Nanobody variants against mannose-6-phosphate isomerase

The target was a bacterial mannose-6-phosphate isomerase type II C-terminal domain-containing protein.

Target sequence: MMQTTLRTETIERTQRPWGWYETISEVPGNKIKRIGVFPGQQLSLQKHHQRAEHWVVTEGIARVTLDDRQFDLKPGEYCDIAIGQVHRLANLTDGPVEIVEVQFGSYLGEDDIVRLQDDYGRN

Starting nanobody, numbered sequentially along the chain: DVQLVESGGGLVQPGGSLRLSCAASGRTISTLSMGWFRQAPGKEREFIGAIIRGTGYTVYALSEYGRFTISRDNSKNTLYLQMNSLRPEDTAVYYCAALRGGRIGRPFSYDYWGQGTLVTVSS

Folding the sequences together gives this model.
Amino acid sequence: MMQTTLRTETIERTQRPWGWYETISEVPGNKIKRIGVFPGQQLSLQKHHQRAEHWVVTEGIARVTLDDRQFDLKPGEYCDIAIGQVHRLANLTDGPVEIVEVQFGSYLGEDDIVRLQDDYGRN
Amino acid sequence: DVQLVESGGGLVQPGGSLRLSCAASGRTISTLSMGWFRQAPGKEREFIGAIIRGTGYTVYALSEYGRFTISRDNSKNTLYLQMNSLRPEDTAVYYCAALRGGRIGRPFSYDYWGQGTLVTVSS
């Protein structure tokens, strides 16, 4: 009988001007990230050519832009983002915002991004 | 325990500039998330923008189109709203407010309000 050994892996947090993200899992075809947005900050308005995303809010009240709609999501609420769909995650509160993002697609590299509006001058 | 007093309002011609001040007492301004709002005759109070406690990050309503800038001077315990390229539709009573918590664009999130200062933009 093989003994099961539990390993604790250190998940590295990547810092960004608007907050941070952590890659929890990445296998062919999907990637799971945690994303935190600082009070008053937002990610770029963006779209992706080769992936779809599912967002679940885990902390705070997230403001979501999805094409021409804007709405808030509370903890436990979610949205789906189709390939090519314009989207943005924002924190318009005085507290933290966090989501879990599940990505699905044939290519999940961080360079699959078209930024349409970016507070920090990144193209 | 926070008192806010706006000043700097007045009559200004279209295209002109005006700087509003909000003097705070009772607490150090850097410990407060604060916002600017305005109310035109017959309209609801409208969010202009806010500054986040500690960091000093600023968030603006999309409708202002970059004409307005929020800043603070900790040594004078004073918040400012710089308004440029003023138009007749900017005519309103302008209010500063200090956040209790929650959504920075919602008047309900603010416990402390100044009495307002009138800005009239007319030729």

All structures and binding outcomes here were predicted by computation, and none was measured.

1. The first swap was G102N, and predicted binding worsened. It replaced a glycine in the binder's CDR3 with a polar amide side chain. Neither the starting design nor the mutant could be placed reliably on the target, so no contact explained the difference. The starting design remained the best design so far.

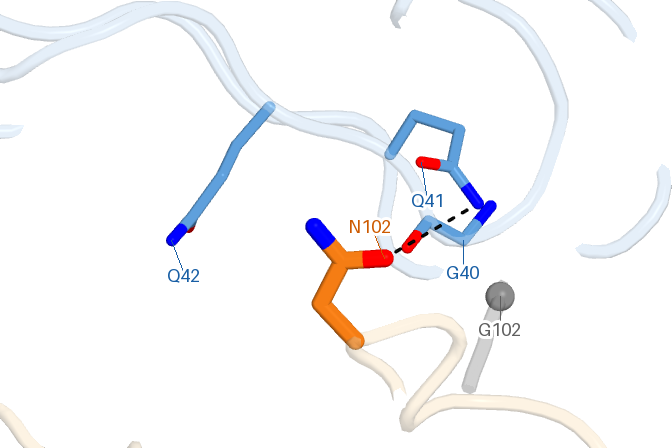
G102N near target Gly40, Gln41 and Gln42, with the old binder laid onto the new pose, the old residue gray, the new one orange and target residues blue. Throughout, dashed lines are the polar contacts of just the one model drawn; only those that persist from model to model count as bonds in the text.

2. In the model, R103T appeared to leave the binder worse at binding the target. The swap traded a long, positively charged CDR3 side chain for a short, neutral one. With the binding position uncertain before and after, the loss could not be tied to a partner on the target. The binder kept Arg103.

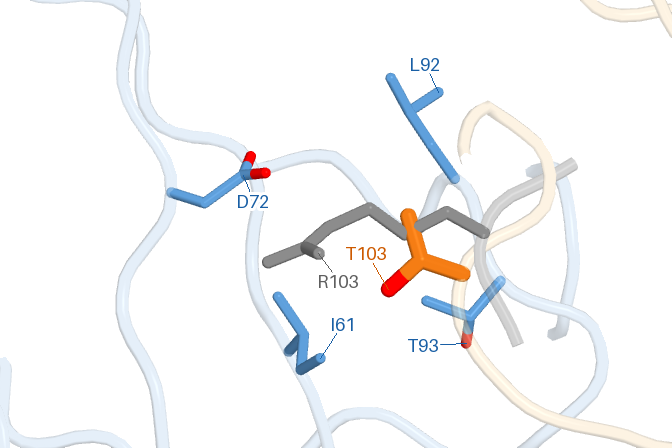
R103T with target Ile61, Asp72, Leu92 and Thr93.

3. The G102K mutant, set against the best design so far, was a weaker predicted binder. Lysine added length and positive charge to CDR3, but the complex remained poorly defined and offered no contacts to interpret. The swap was dropped.

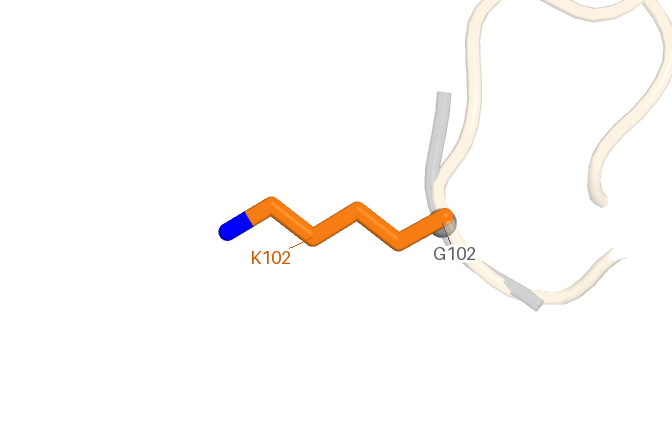
G102K, with the old binder laid onto the new pose and no target residue close enough to be drawn.

4. G102F was flagged in the prediction as probably binding more loosely than the best design so far. Again there was no dependable placement on the target. An amide, a cation and now an aromatic ring had all done worse than the binder's Gly102, which suggested that the loop needed glycine's small size or backbone freedom there. Glycine stayed.

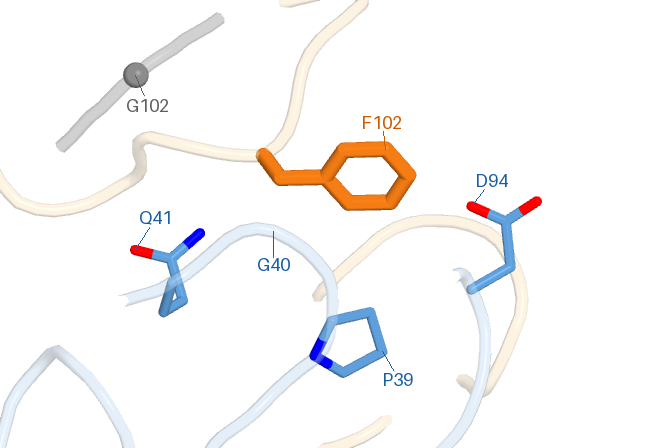
G102F near target Pro39, Gly40, Gln41 and Asp94, with the old binder laid onto the new pose.

5. In simulations of the complex, the Y57T mutant was predicted to bind more favorably than the best design so far. With Tyr57 in CDR2 the binder had lacked a settled position, whereas with Thr57 it took one up, resting the threonine against Gly40 in a target loop. Glycine has no side chain, so a partner must approach its backbone closely, and a compact threonine plausibly fitted where the tyrosine ring was too bulky. Y57T was carried forward.

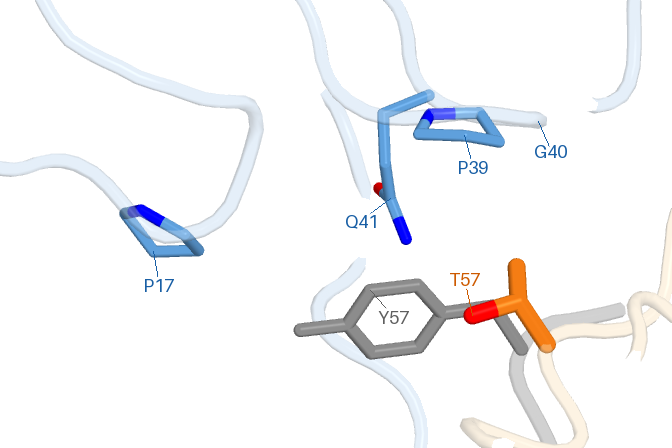
Y57T with target Pro17, Pro39, Gly40 and Gln41.

6. Next came T57S, with which computed binding worsened. The binder's Thr57 had lain against target Gly40, but the serine mutant could no longer be placed with confidence. Serine retains threonine's hydroxyl and lacks its methyl group. Taken with the tyrosine result, this suggested that the position needed a small side chain with enough carbon surface to pack. Thr57 was retained.

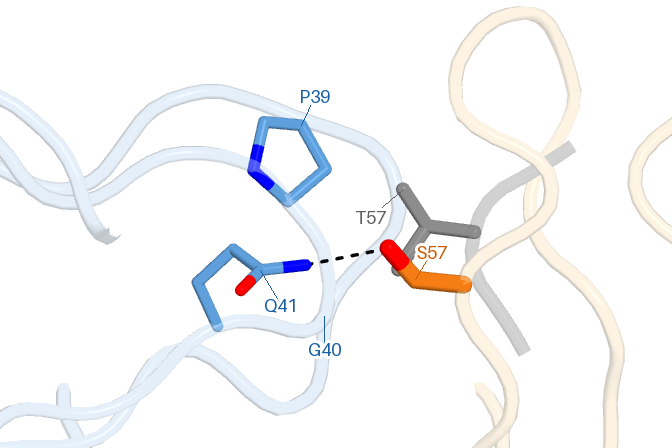
T57S with target Pro39, Gly40 and Gln41.

7. As modelled, R103L appeared to leave the binder far worse at binding the target. In the best design so far, binder Arg103 lay against target Ile61 and Asp72 and formed a salt bridge with the aspartate. Leucine could offer hydrophobic surface but no charge, and the mutant had no well-defined binding position. This version of the binder seemed to depend on that salt bridge to hold CDR3 in place, and the swap was not kept.

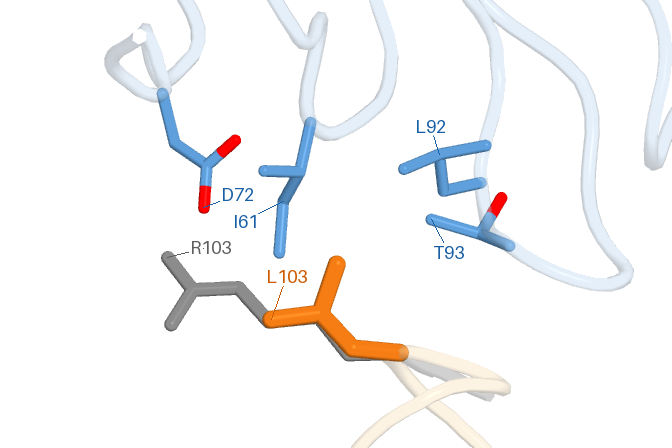
R103L with target Ile61, Asp72, Leu92 and Thr93.

8. Compared with the best design so far, the G101H mutant was a far weaker predicted binder. Gly101 in CDR3 had only grazed target Asp94, and with histidine the whole arrangement became uncertain. So faint a contact hardly accounted for so large a loss. More likely the ring crowded the interface or disturbed a loop shape that glycine allowed. The binder kept Gly101.

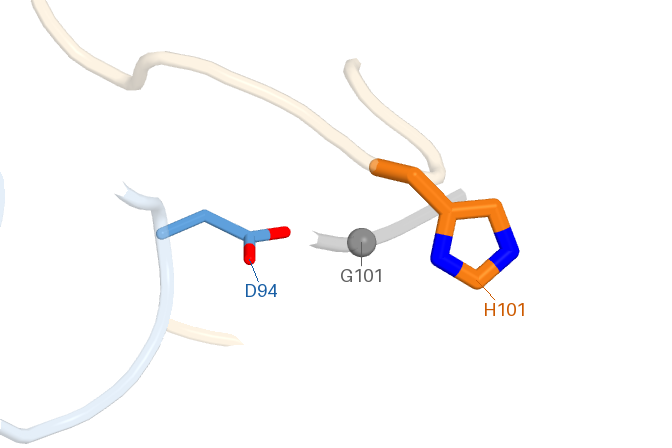
G101H with target Asp94.

9. R103T, now made alongside Thr57, was flagged by the model as probably far looser than the best design so far. The binder's arginine had contacted target Ile61 and paired with Asp72, whereas the mutant found no reliable position. Threonine has neither the reach nor the charge to reproduce that pairing, which was a likely reason for the loss. The swap was discarded.

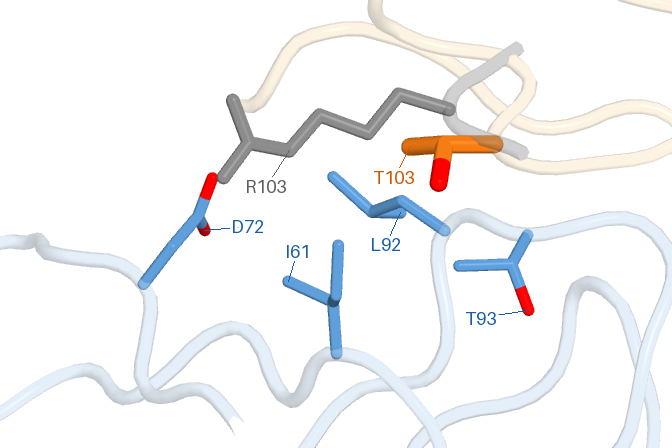
R103T with target Ile61, Asp72, Leu92 and Thr93.

10. In the simulated complex, the R53K mutant was expected to bind about as favorably as the best design so far. Arg53 in CDR2 had made only marginal contact with target Asp94, while Lys53 formed a salt bridge with it. The new bridge brought no clear gain, perhaps because either side chain put a positive charge near the aspartate. The binder kept Arg53.

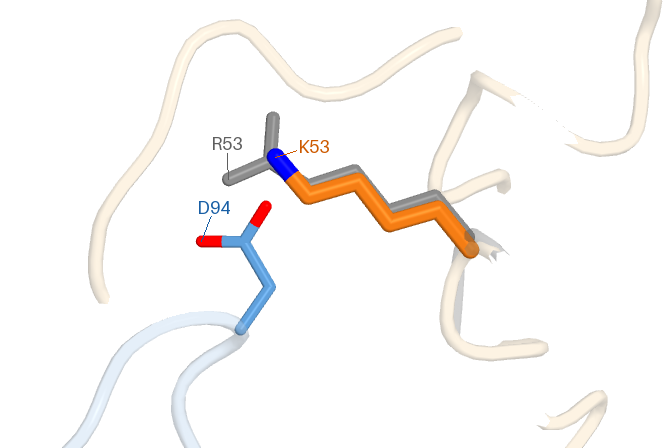
R53K with target Asp94.

11. The next swap was R103S, and predicted binding worsened greatly. Binder Arg103 had engaged target Ile61 and Asp72, and with serine no trustworthy complex remained. Serine is small and neutral, so it could supply neither the salt bridge nor much packing. In the Y57T design, all three uncharged replacements had now fared badly, consistent with CDR3 needing a charged anchor on this part of the target. Arg103 stayed.

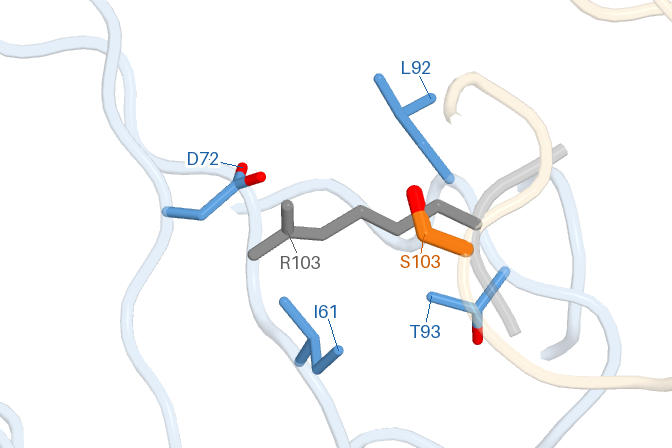
R103S with target Ile61, Asp72, Leu92 and Thr93.

12. In the model, G105D appeared to leave the binder far better at binding the target. Gly105 in CDR3 had made no consistent contact, whereas Asp105 formed a salt bridge with Arg63 on a target strand. The target presented both a positive Arg63 and a negative Asp72 here, and the binder now had an opposite charge for each. That second anchor probably accounted for the gain. Y57T/G105D became the best design so far.

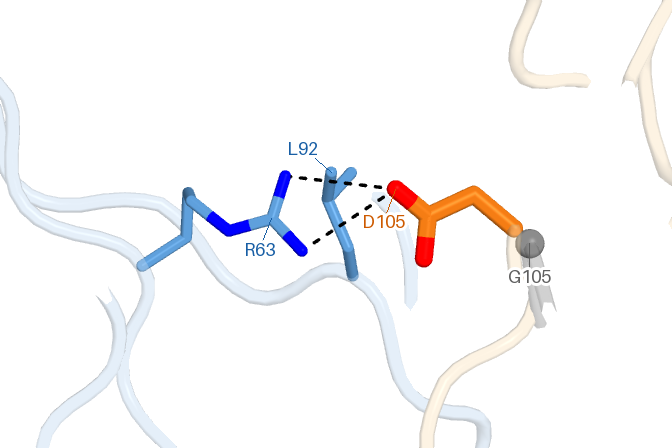
G105D with target Arg63 and Leu92.

13. The V59Y mutant, set against the best design so far, was computed to be a far weaker binder. Val59 in CDR2 had sat against target Gly40, and tyrosine left the binder without a clear position on the target. This echoed the result at binder position 57: both positions faced the same glycine, and at both a large aromatic ring probably prevented a close approach. Val59 was retained.

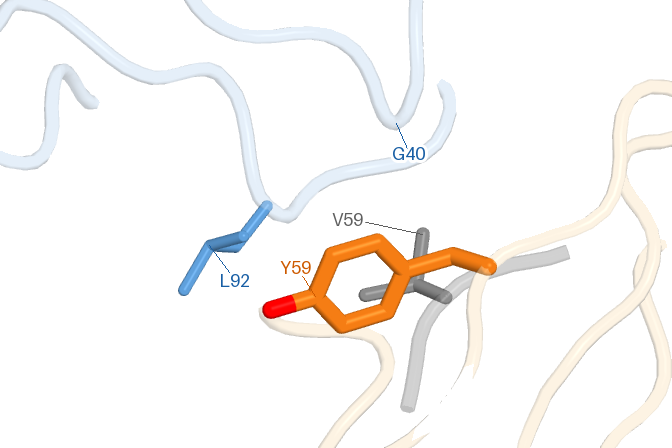
V59Y with target Gly40 and Leu92.

14. R103L, now made alongside Asp105, was flagged in the prediction as probably tighter than the best design so far. Binder Arg103 had contacted target Ile61 and formed a salt bridge with Asp72. Leu103 nestled against target Ile61, Asp72 and Leu92, while the binder's Arg106 took over the salt bridge to Asp72. The same swap had been very damaging in mutant 7, and the two mutants differed only by G105D. A reasonable inference was that Asp105 held the loop in place, freeing position 103 for hydrophobic packing while Arg106 supplied the charge. Y57T/R103L/G105D was carried forward.

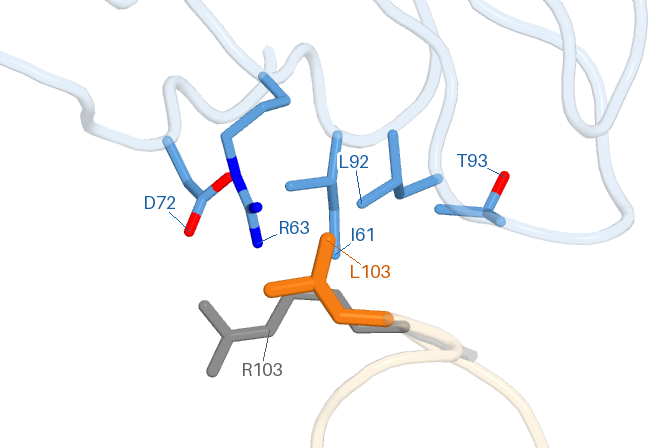
R103L with target Ile61, Arg63, Asp72, Leu92 and Thr93.

15. In simulations, the T28S mutant was predicted to bind about as favorably as the best design so far. Neither threonine nor serine at this CDR1 position kept up any contact with the target, which probably explained why losing a methyl group mattered so little here. The binder kept Thr28.

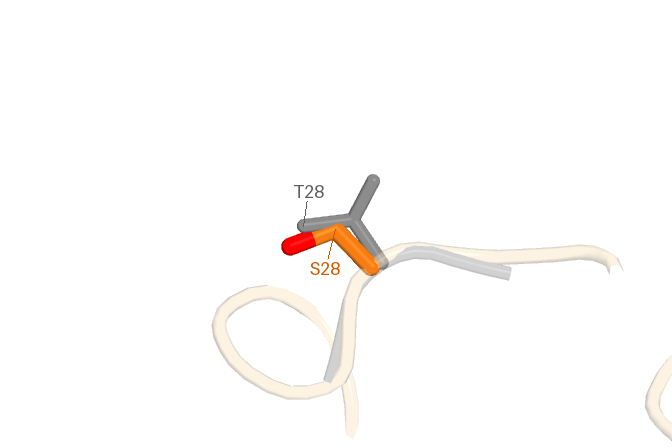
T28S, with no target residue close enough to be drawn.

16. Then came L99Y, and predicted binding held about level. Leu99 in CDR3 had pressed against target Asp94, and Tyr99 did the same. Elsewhere, binder Leu103 lost its contact with target Leu92, and binder Ile104 lost its contact with target Thr93. The loop seemed to accommodate the ring by shifting, though the contacts did not explain why those losses carried no clear cost. Leu99 stayed.

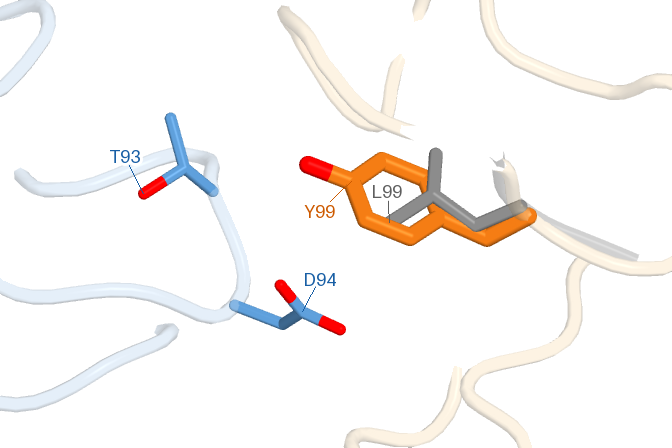
L99Y with target Thr93 and Asp94.

17. As modelled, V59S appeared to leave the binder no better or worse at binding the target. Binder Val59 had packed against target Gly40, which Ser59 only brushed. Set beside the large loss with tyrosine, this suggested that avoiding bulk mattered more at position 59 than snug packing did. The swap was not adopted.

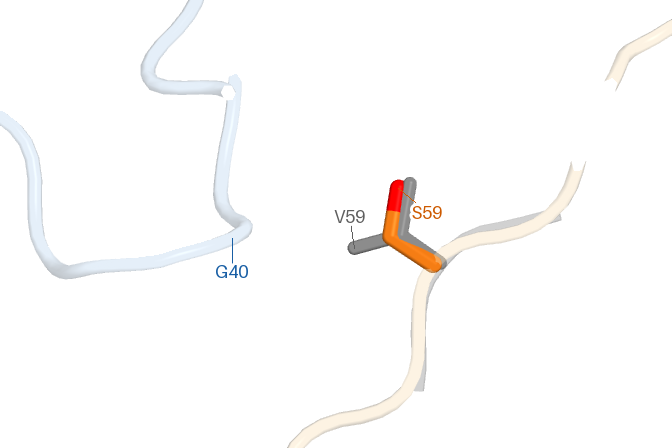
V59S with target Gly40.

The best design overall was mutant 14, Y57T/R103L/G105D. It was predicted to bind far better than the starting design, and its interface was modelled with confidence.

Final sequence: DVQLVESGGGLVQPGGSLRLSCAASGRTISTLSMGWFRQAPGKEREFIGAIIRGTGTTVYALSEYGRFTISRDNSKNTLYLQMNSLRPEDTAVYYCAALRGGLIDRPFSYDYWGQGTLVTVSS

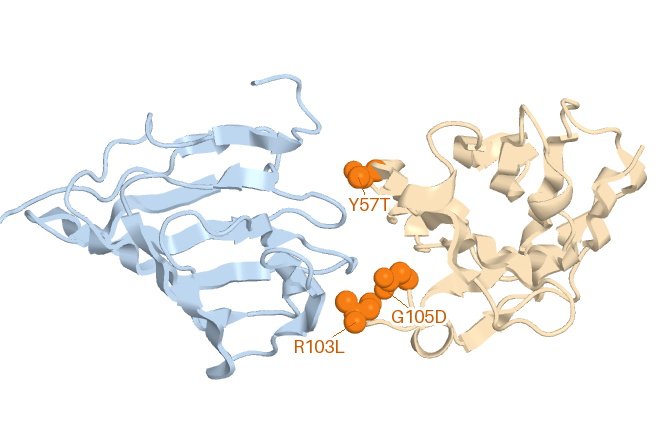
The whole final complex, with the target pale blue, the binder pale orange and the side chains changed by Y57T/R103L/G105D as orange spheres.

The predictions favored a binder whose CDR3 matched both the charges and the hydrophobic surface of this site. Binder Asp105, which gave the largest predicted gain, paired with target Arg63. Binder Arg106 paired with target Asp72, although it also sat near the like charge of Arg63. Binder Leu103 covered target Ile61 and Leu92, and binder Ile104 lay against target Leu92 and Thr93, with a backbone-to-backbone hydrogen bond to Leu92. Leucine was favored at position 103 only once Asp105 was present. Without that anchor, every replacement tried for the arginine did worse.

Two target loop residues organized the rest of the modelled interface. In the final design, target Asp94 received a hydrogen bond from binder Ser33, a salt bridge from Arg53, and packing from Ile52 and Leu99. Lysine at binder position 53 and tyrosine at 99 were tolerated, while positions 33, 52, 104 and 106 were never varied. Target Gly40 was best met by compact binder side chains: threonine at 57, and valine or serine at 59. The predictions argued against tyrosine at either of those positions, against trimming Thr57 to serine, and against giving the binder's Gly101 or Gly102 a larger side chain, although Gly102 was tested only in the starting design.